The target is an acyl carrier protein from an unclassified Streptomyces.

Target sequence: MTMIANIDDLRAQIAGALEVEPEEVADEAHFTEELDFDSLMLLEVATRVEKKYGIPVDDVLVSGAQSLAELHAFVVSKTADESAA

Starting antibody Fv, with VH and VL each numbered sequentially: VH: EVQLVESGPALVKPTQTLTLTCSFSGFSVSESFMMLSWIRQPPGKALEWLALIINLGNIEYITYSSSLKTRLTISKDTSKSQVVLTMTNMDPVDTATYYCARVGYDEDNVHLFTDLWGRGTLVTVSS VL: QPVLTQPPSASGTPGQRVTISCSGSSSNIGSAAVSWYQQVPGTAPKLLIYGNDKRHSGVPDRFSGSKSATSASLAISGLQSEDEADYYCAALLRKKNAQIVFGGGTKLTVL

Modelled complex:
């Protein structure tokens, strides 16, 4: 059974990619417009999500998630689908 | 088989704008995940990176060499399986073989690398 | 100052081991993965090594890569005449805008 996604774990991974403190990543902050994400940061975050939750990088990138809150909802949805198999 | 083919003029005059096209074959461009780079090599000299375009679903990122960014524009046309590079104000020092290359991603190291290169096209800028 | 420095040339005899260095700093090589490319004169480069030490498909295992805090190395064991080529290292510099940087290249001669 995969661990249920913790929003604070995801916050730490996003903060790591940005090289900022986790407190600087607000749940609703827009990745590219407010947090200055570039393509490498998105790839880095997707990679960390794959390693932790088993979700393929391509699926994370195609999700279109643009905030920590959106990414968390996506991860929870995908891990719920896997446990139903 | 996957192939990349560069096309464009072999000869340009100083101050002209160079337009190069990179054409893909051997895979579907309906996939939303694509990464490509342009690199050049003056005769007898080192490789020099020019530009990177990354498509991630509905998101597009474009990055240019910081020393050349005011002269470079990259765009794509997924319906034609093409990426276009434009370089303004050409000078004889810009004489080089120009390559397009497919970019791969190494998730273990968060690393981009070029795994497939086109054959290159020589562009000579007259003196 | 070039960001990544390679010796301009290297040489070896068939059967021997040769290494080609790629020197940088802790802020570039230390924080970035390195790739290596082979270019036979008159042809396009081809990928040998990515992610510091991973061989690209079809690359013989006599090619290997390694990295330290400030440098990377490409090693070629069992040197063969067809290994005579130019070799380039490359890295991705993580800055506000990502920059791909190539080393100056090393011409390998097989004696």
């Amino acid at each position: 059974m995969t661990m249920i996604a913790n929003i604070d774990d995801l916050r730490a991974q996003i903060a790591g990619a940005l090289e900022v403190e986790p407190e600087e990543v607000a749940d609703e902050a827009h990745f590219t417009e407010e947090l200055d994400f570039d393509s490498l940061m998105l790839l880095e975050v997707a990679t960390r999500v794959e390693k932790k939750y088993g979700i393929p990088v391509d699926d994370v990138l195609v999700s279109g998630a643009q905030s920590l809150a959106e990414l968390h909802a996506f991860v929870v949805s995908k891990t719920a689908d896997e446990s139903a198999a | 088989e996957v192939q990349l083919v560069e096309s464009g003029p072999a000869l340009v005059k100083p101050t002209q704008t160079l337009t190069l096209t990179c054409s893909f074959s051997g895979f579907s461009v309906s996939e939303s995940f694509m990464m490509l780079s342009w690199i050049r090599q003056p005769p007898g000299k080192a490789l020099e990176w020019l530009a990177l375009i990354i498509n991630l679903g509905n998101i597009e990122y474009i990055t240019y060499s910081s020393s050349l960014k005011t002269r470079l524009t990259i765009s794509k046309d997924t319906s034609k399986s093409q990426v276009v590079l434009t370089m303004t104000n050409m000078d004889p020092v810009d004489t080089a073989t120009y390559y397009c290359a497919r970019v791969g991603y190494d998730e273990d190291n968060v690393h981009l690398f070029t795994d497939l290169w086109g054959r290159g096209t020589l562009v000579t800028v007259s003196s | 100052q070039p960001v990544l420095t390679q010796p301009p040339s290297a040489s070896g005899t068939p059967g021997q081991r040769v290494t080609i260095s790629c020197s940088g700093s802790s802020s570039n090589i230390g924080s970035a993965a390195v790739s290596w490319y082979q270019q036979v004169p008159g042809t396009a480069p081809k990928l040998l090594i990515y992610g510091n030490d991973k061989r690209h498909s079809g690359v013989p295992d006599r090619f290997s890569g390694s990295k330290s805090a400030t440098s990377a190395s490409l090693a070629i064991s069992g040197l063969q005449s067809e290994d005579e080529a130019d070799y380039y290292c490359a890295a991705l510099l993580r800055k506000k805008n990502a920059q791909i940087v190539f080393g100056g290249g090393t011409k390998l001669t097989v004696l």

Every structure and binding outcome here is computed from models of the complex, not measured.

## Trial 1

Q: In CDR-H2, VH Ile54 rests on target Ser39 and VH Ile59 grazes target Gln66. How do Ile54 to Phe and Ile59 to Val affect binding?

A: Negligibly, by prediction, so the starting design stays. The variant has no reliable pose, leaving its contacts unknown.

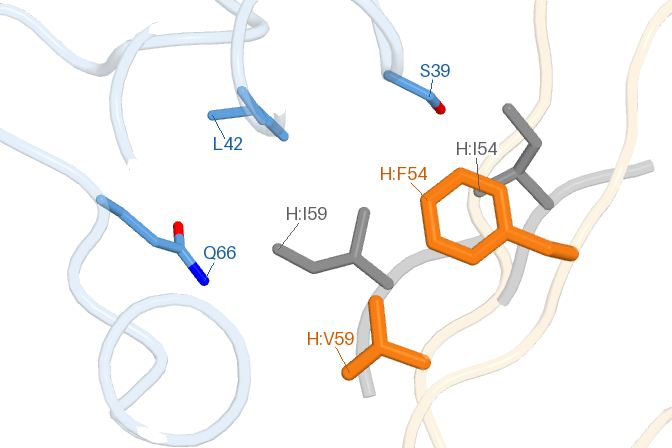
VH Ile54 to Phe and Ile59 to Val near target Ser39, Leu42 and Gln66, with old side chains gray, new ones orange and target residues blue. These views use one predicted model apiece and draw its polar contacts as dashes; the description keeps to bonds found in a majority of the models.

## Trial 2

Q: VH Leu56 (CDR-H2) lies against target Leu42 and Leu61, and VH Leu112 (CDR-H3) against target Leu40. Would I regret ordering Leu56 to Asp with Leu112 to Phe?

A: Probably; predicted binding gets worse. No dependable pose emerges. Burying a charge among leucines is likely costly, though the Phe may share the blame.

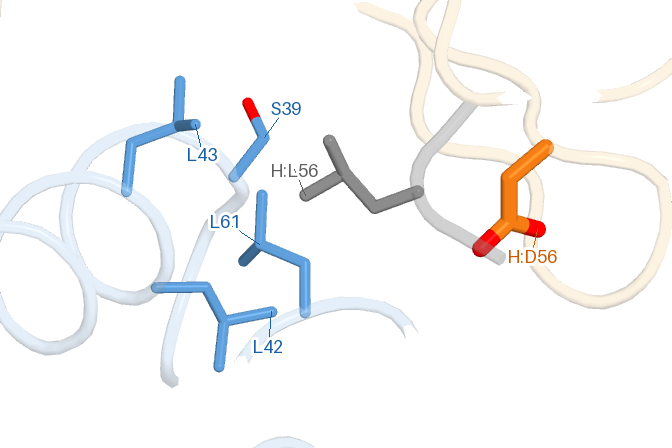
VH Leu56 to Asp, overlaid on the earlier pose, near target Leu42 and Leu61.

## Trial 3

Q: VH Phe33 (CDR-H1) contacts target Asp58 and Leu61, while VL Ala98 (CDR-L3) brushes target Leu40. With Phe33 to Lys and Ala98 to Trp, is binding stronger or weaker?

A: Weaker, the prediction says, and the pose is uncertain. Lys may cover Leu61 less well than a ring, or Trp may be too bulky.

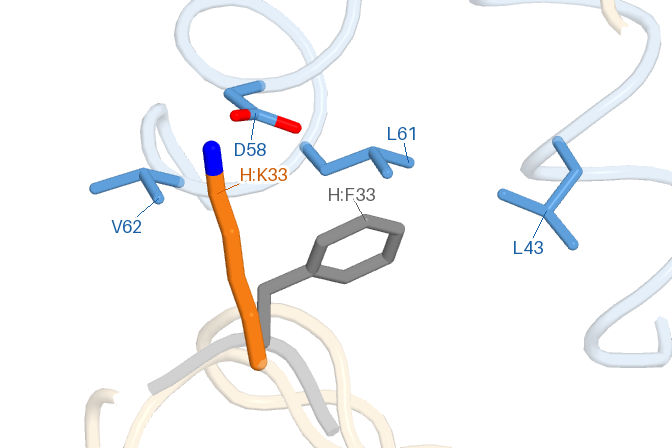
VH Phe33 to Lys, overlaid on the earlier pose, near target Asp58 and Leu61.

## Trial 4

Q: VH Ser32, in CDR-H1, has no lasting contact with the target. Does Ser32 to Thr make the association less stable?

A: No, predicted stability is about the same. The pose is unresolved, but an extra methyl group plausibly matters little here.

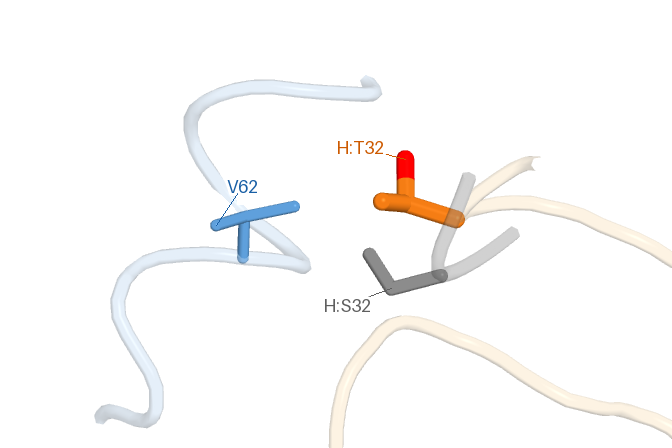
VH Ser32 to Thr, overlaid on the earlier pose, near target Val62.

## Trial 5

Q: VH Tyr61 (CDR-H2) spans target Thr32, Asp38, Ser39 and Leu42, and VH Asp108 (CDR-H3) skims target Lys51. What is the impact of Tyr61 to His with Asp108 to Ser?

A: Negligible, in the prediction. His may partly stand in for the larger ring, but there is no trustworthy pose to check.

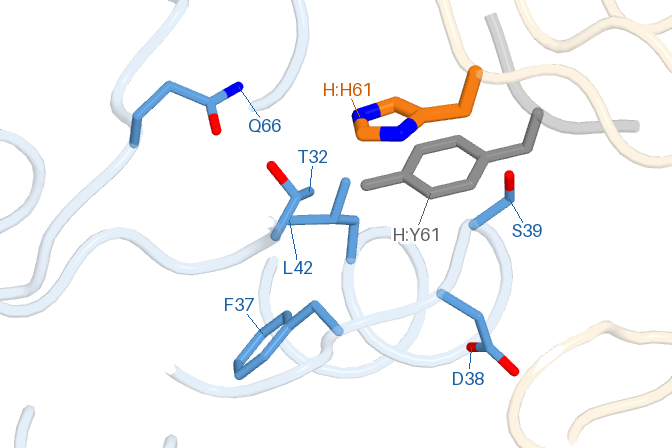
VH Tyr61 to His near target Thr32, Asp38, Ser39 and Leu42.

## Trial 6

Q: VH Tyr105 (CDR-H3) sits on target Leu43, and VL Lys96 (CDR-L3) lightly touches target Asp36 and Asp38. Would I regret ordering Tyr105 to Glu with Lys96 to Ser?

A: Probably; binding is expected to worsen. The model settles on no pose. Both swaps make the binder more negative, which may suit this acidic target poorly, and one also removes a ring from Leu43.

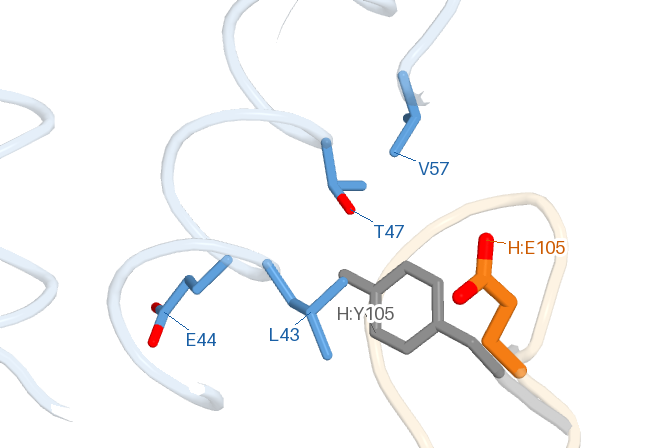
VH Tyr105 to Glu, overlaid on the earlier pose, near target Leu43, Glu44 and Thr47.

## Trial 7

Q: VH Asp108 only just reaches target Lys51, as VL Ala98 does target Leu40. Do Asp108 to Tyr and Ala98 to Gly make binding stronger or weaker?

A: Neither; it is predicted to be about equal. The pose is unclear, but both old contacts were marginal, so there was probably little to lose.

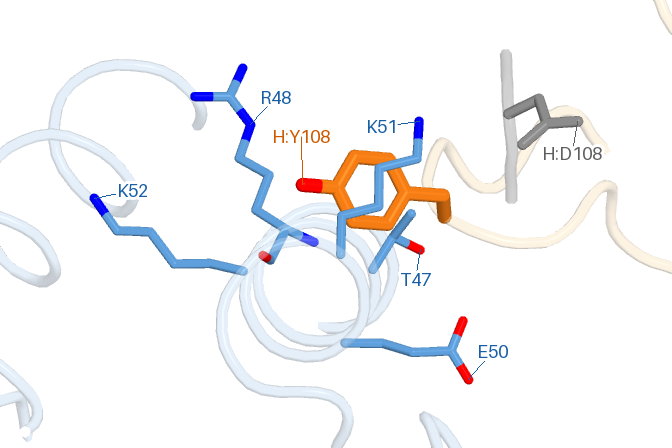
VH Asp108 to Tyr, overlaid on the earlier pose, near target Arg48 and Lys51.

## Trial 8

Q: VH Glu107 (CDR-H3) rests on target Thr47, close to target Glu50. VL His56 (CDR-L2) makes no steady target contact. Do Glu107 to Lys and His56 to Pro destabilize the association?

A: No, it is predicted to become more stable, and both swaps enter the best design so far. VH Lys107 forms a salt bridge with target Glu50, while VL Pro56 remains out of contact. Turning repulsion into attraction is the likely reason, although neither swap is tested alone.

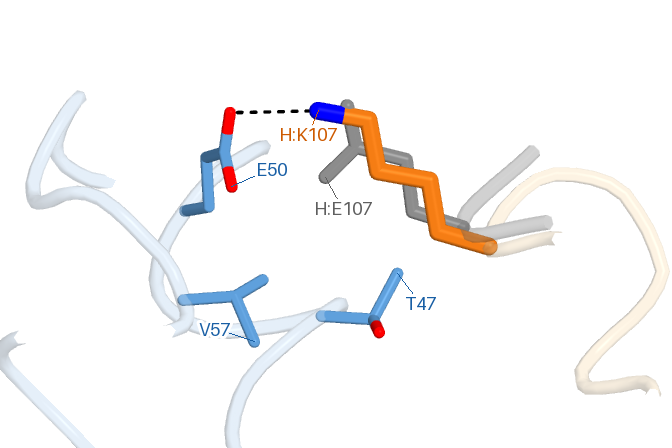
VH Glu107 to Lys near target Thr47 and Glu50.

## Trial 9

Q: VL Lys96 now forms a salt bridge with target Asp36, and VL Ala98 grazes target Asp38. How do Lys96 to Arg and Ala98 to Tyr affect binding?

A: Positively, by prediction, and both are carried forward. VL Arg96 hydrogen-bonds to the backbone of target Leu35 and Asp36 and leans on Met41. VL Tyr98 covers target Asp38 and Leu40, makes a backbone hydrogen bond to Asp38, and also hydrogen-bonds to Ser39. VL Arg94 loses its packing on target Leu40. Together the swaps seem to grip the spot where the target's loop enters a helix.

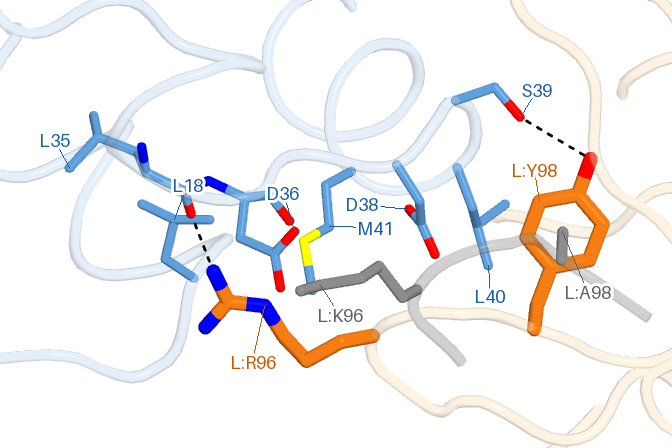
VL Lys96 to Arg and Ala98 to Tyr near target Leu35, Asp36, Asp38, Ser39, Leu40 and Met41.

## Trial 10

Q: VH Leu112 and VL Leu92 (CDR-L3) both press on target Leu40. Would I regret ordering Leu112 to Phe with Leu92 to Pro?

A: Probably; modelled binding gets worse. VH Phe112 reaches target Leu40 and Leu43, but VL Pro92 loses contact. The pose shifts, rearranging CDR-H2 contacts and taking VH Phe33 off target Leu43. Phe112 also featured in Trial 2 and may crowd this spot, or proline may distort CDR-L3.

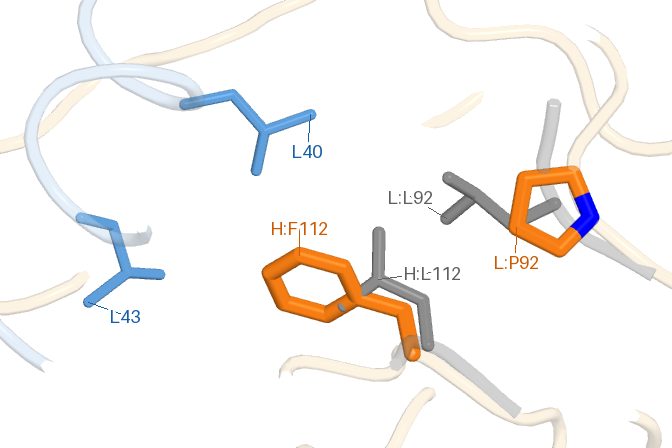
VH Leu112 to Phe and VL Leu92 to Pro near target Leu40 and Leu43, with the old binder overlaid on the new pose.

## Trial 11

Q: VH Tyr105 now lies on target Leu43, hydrogen-bonding to its backbone and to Thr47. VL Arg94 (CDR-L3) brushes target Leu40. With Tyr105 to Asn and Arg94 to Ser, is binding stronger or weaker?

A: Much weaker, by prediction, with no reliable pose. Asn is probably too small and polar to cover Leu43, and losing Arg94's positive charge may add to the cost.

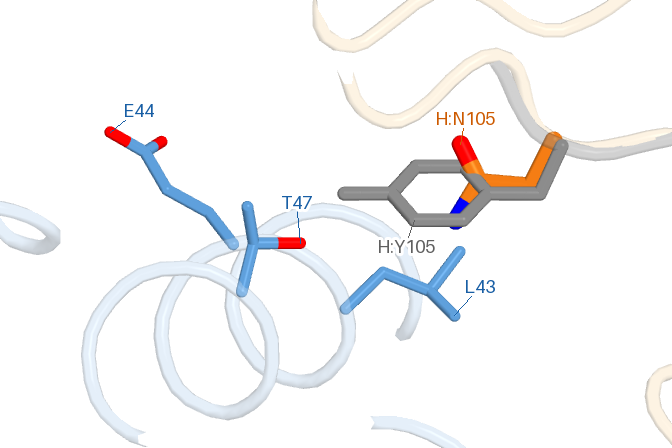
VH Tyr105 to Asn, overlaid on the earlier pose, near target Leu43 and Thr47.

## Trial 12

Q: VH Tyr105 engages target Leu43 and Thr47, and VH Val110 (CDR-H3) touches target Leu40 and Glu44. Do Tyr105 to Phe and Val110 to Leu make the association less stable?

A: No, computed stability is about the same, and the best design so far is unchanged. VH Phe105 keeps target Leu43 without the hydrogen bonds, VH Leu110 keeps only target Glu44, and VH Phe33 trades target Leu43 for Asp58. This suggests that Tyr105's ring matters more than its hydroxyl.

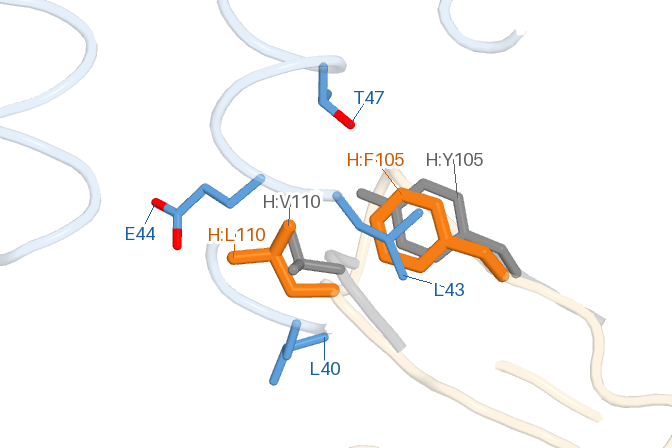
VH Tyr105 to Phe and Val110 to Leu near target Leu40, Leu43, Glu44 and Thr47.

## Trial 13

Q: VH Asn58, in CDR-H2, makes no consistent target contact. What is the impact of Asn58 to Ile?

A: Negligible, according to the prediction. VH Ile58 also stays clear of the target, which probably explains the tolerance. Elsewhere, VL Arg96 loses its hydrogen bond to the backbone of target Leu35.

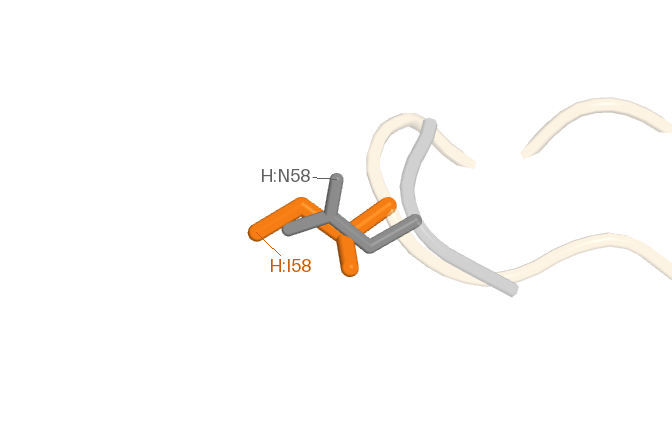
VH Asn58 to Ile, with no target residue near enough to draw.

## Trial 14

Q: VH Tyr105 holds target Leu43 and Thr47, while VL Lys95 (CDR-L3) skims target Asp38. Would I regret ordering Tyr105 to Glu with Lys95 to Glu?

A: Probably; predicted binding gets far worse, and no convincing pose is found. The ring is lost again, and the new carboxylates are likely repelled by target acids such as Asp38 and Glu44.

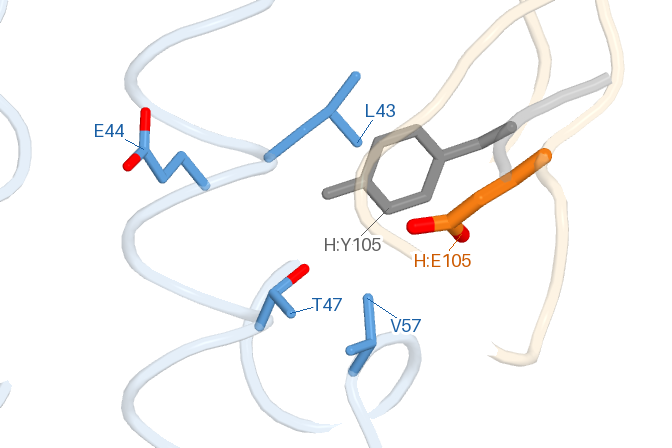
VH Tyr105 to Glu, overlaid on the earlier pose, near target Leu43, Glu44 and Thr47.

## Trial 15

Q: VH Tyr61 rests on target Thr32, Ser39 and Leu42, and VH Tyr105 on target Leu43 and Thr47. Do Tyr61 to Phe and Tyr105 to Lys make binding stronger or weaker?

A: Far weaker, in the model. The pose shifts, putting VH Phe61 on target Asp38, Ser39 and Leu40. VH Lys105 touches target Leu43 without hydrogen bonds, and VH Lys107 loses its salt bridge to target Glu50. Positive charge apparently cannot replace the ring at 105, though Phe61 may contribute to the decline.

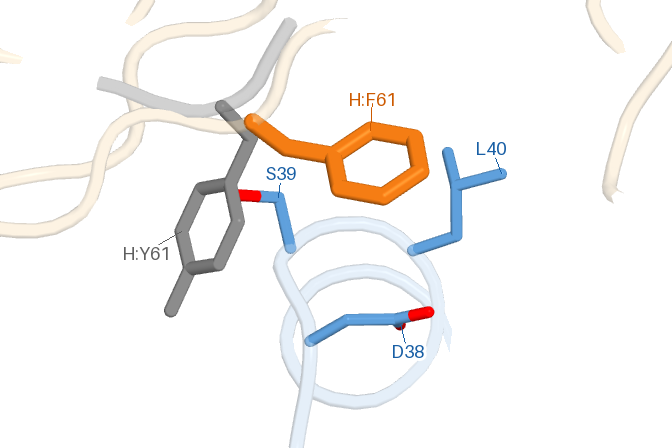
VH Tyr61 to Phe near target Asp38, Ser39 and Leu40, with the old binder overlaid on the new pose.

## Trial 16

Q: VL Leu92 contacts target Leu40, and VL Arg96 meets target Met41 and the backbone of Leu35 and Asp36. Do Leu92 to Met and Arg96 to Lys destabilize the association?

A: No, stability is predicted to be similar, and neither swap is kept. VL Met92 still contacts target Leu40, while VL Lys96 touches target Met41 and restores the salt bridge with Asp36. Either long, positive side chain seems to serve, hinting that Tyr98 supplied much of the gain in Trial 9.

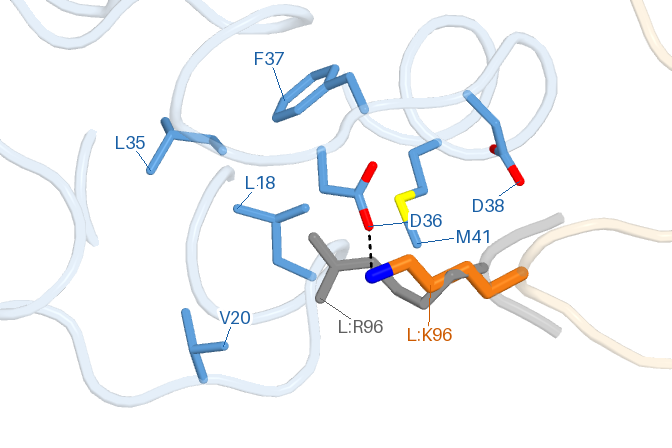
VL Arg96 to Lys near target Leu35, Asp36 and Met41.

## Trial 17

Q: VH Ile54 sits against target Ser39. How does Ile54 to Ser affect binding?

A: Very positively, by prediction, and the swap is kept. VH Ser54 only grazes target Ser39, but VH Leu56 gains packing on target Ser39 and Leu42, and VH Met35 on target Leu43. The smaller residue probably lets its neighbours settle against the helix, room that Phe in Trial 1 would not have offered.

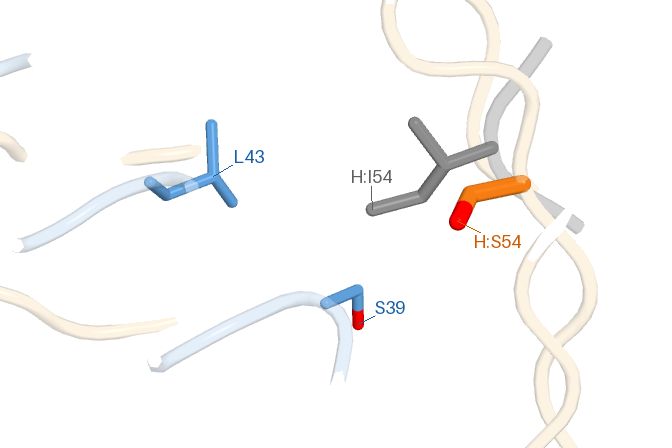
VH Ile54 to Ser near target Ser39 and Leu43.

## The resulting design

The best design overall carries VH Ile54 to Ser and Glu107 to Lys, plus VL His56 to Pro, Lys96 to Arg and Ala98 to Tyr. It is predicted to bind far better than the start, with a confidently modelled interface.

Final sequence: VH: EVQLVESGPALVKPTQTLTLTCSFSGFSVSESFMMLSWIRQPPGKALEWLALISNLGNIEYITYSSSLKTRLTISKDTSKSQVVLTMTNMDPVDTATYYCARVGYDKDNVHLFTDLWGRGTLVTVSS VL: QPVLTQPPSASGTPGQRVTISCSGSSSNIGSAAVSWYQQVPGTAPKLLIYGNDKRPSGVPDRFSGSKSATSASLAISGLQSEDEADYYCAALLRKRNYQIVFGGGTKLTVL

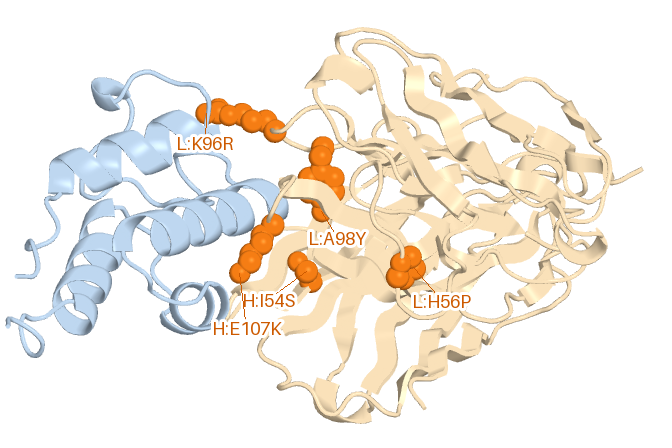
The whole final complex, with the target pale blue, the binder pale orange and side chains that differ from the start as orange spheres.

## What this target wants

The predictions favor hydrophobic cover for target Leu40, Leu42, Leu43 and Leu61, supplied by VH Phe33, Met35, Leu56, Tyr61, Val110 and Leu112. They favor an aromatic ring at VH 105 over target Leu43, and Tyr at VL 98 beside target Asp38 to Leu40. Small Ser is preferred at VH 54, the only gain traced to a single swap.

Around that core, they favor positive side chains: Lys at VH 107 for target Glu50, Lys or Arg at VL 96, and VL Lys95, which in the final model forms salt bridges with target Glu19 and Glu44.

They disfavor acids facing the target's acids, charged or small polar residues replacing hydrophobic contacts, and possibly Phe at VH 112 or Pro at VL 92. These warnings come from paired swaps, so the blame on any one residue remains an inference.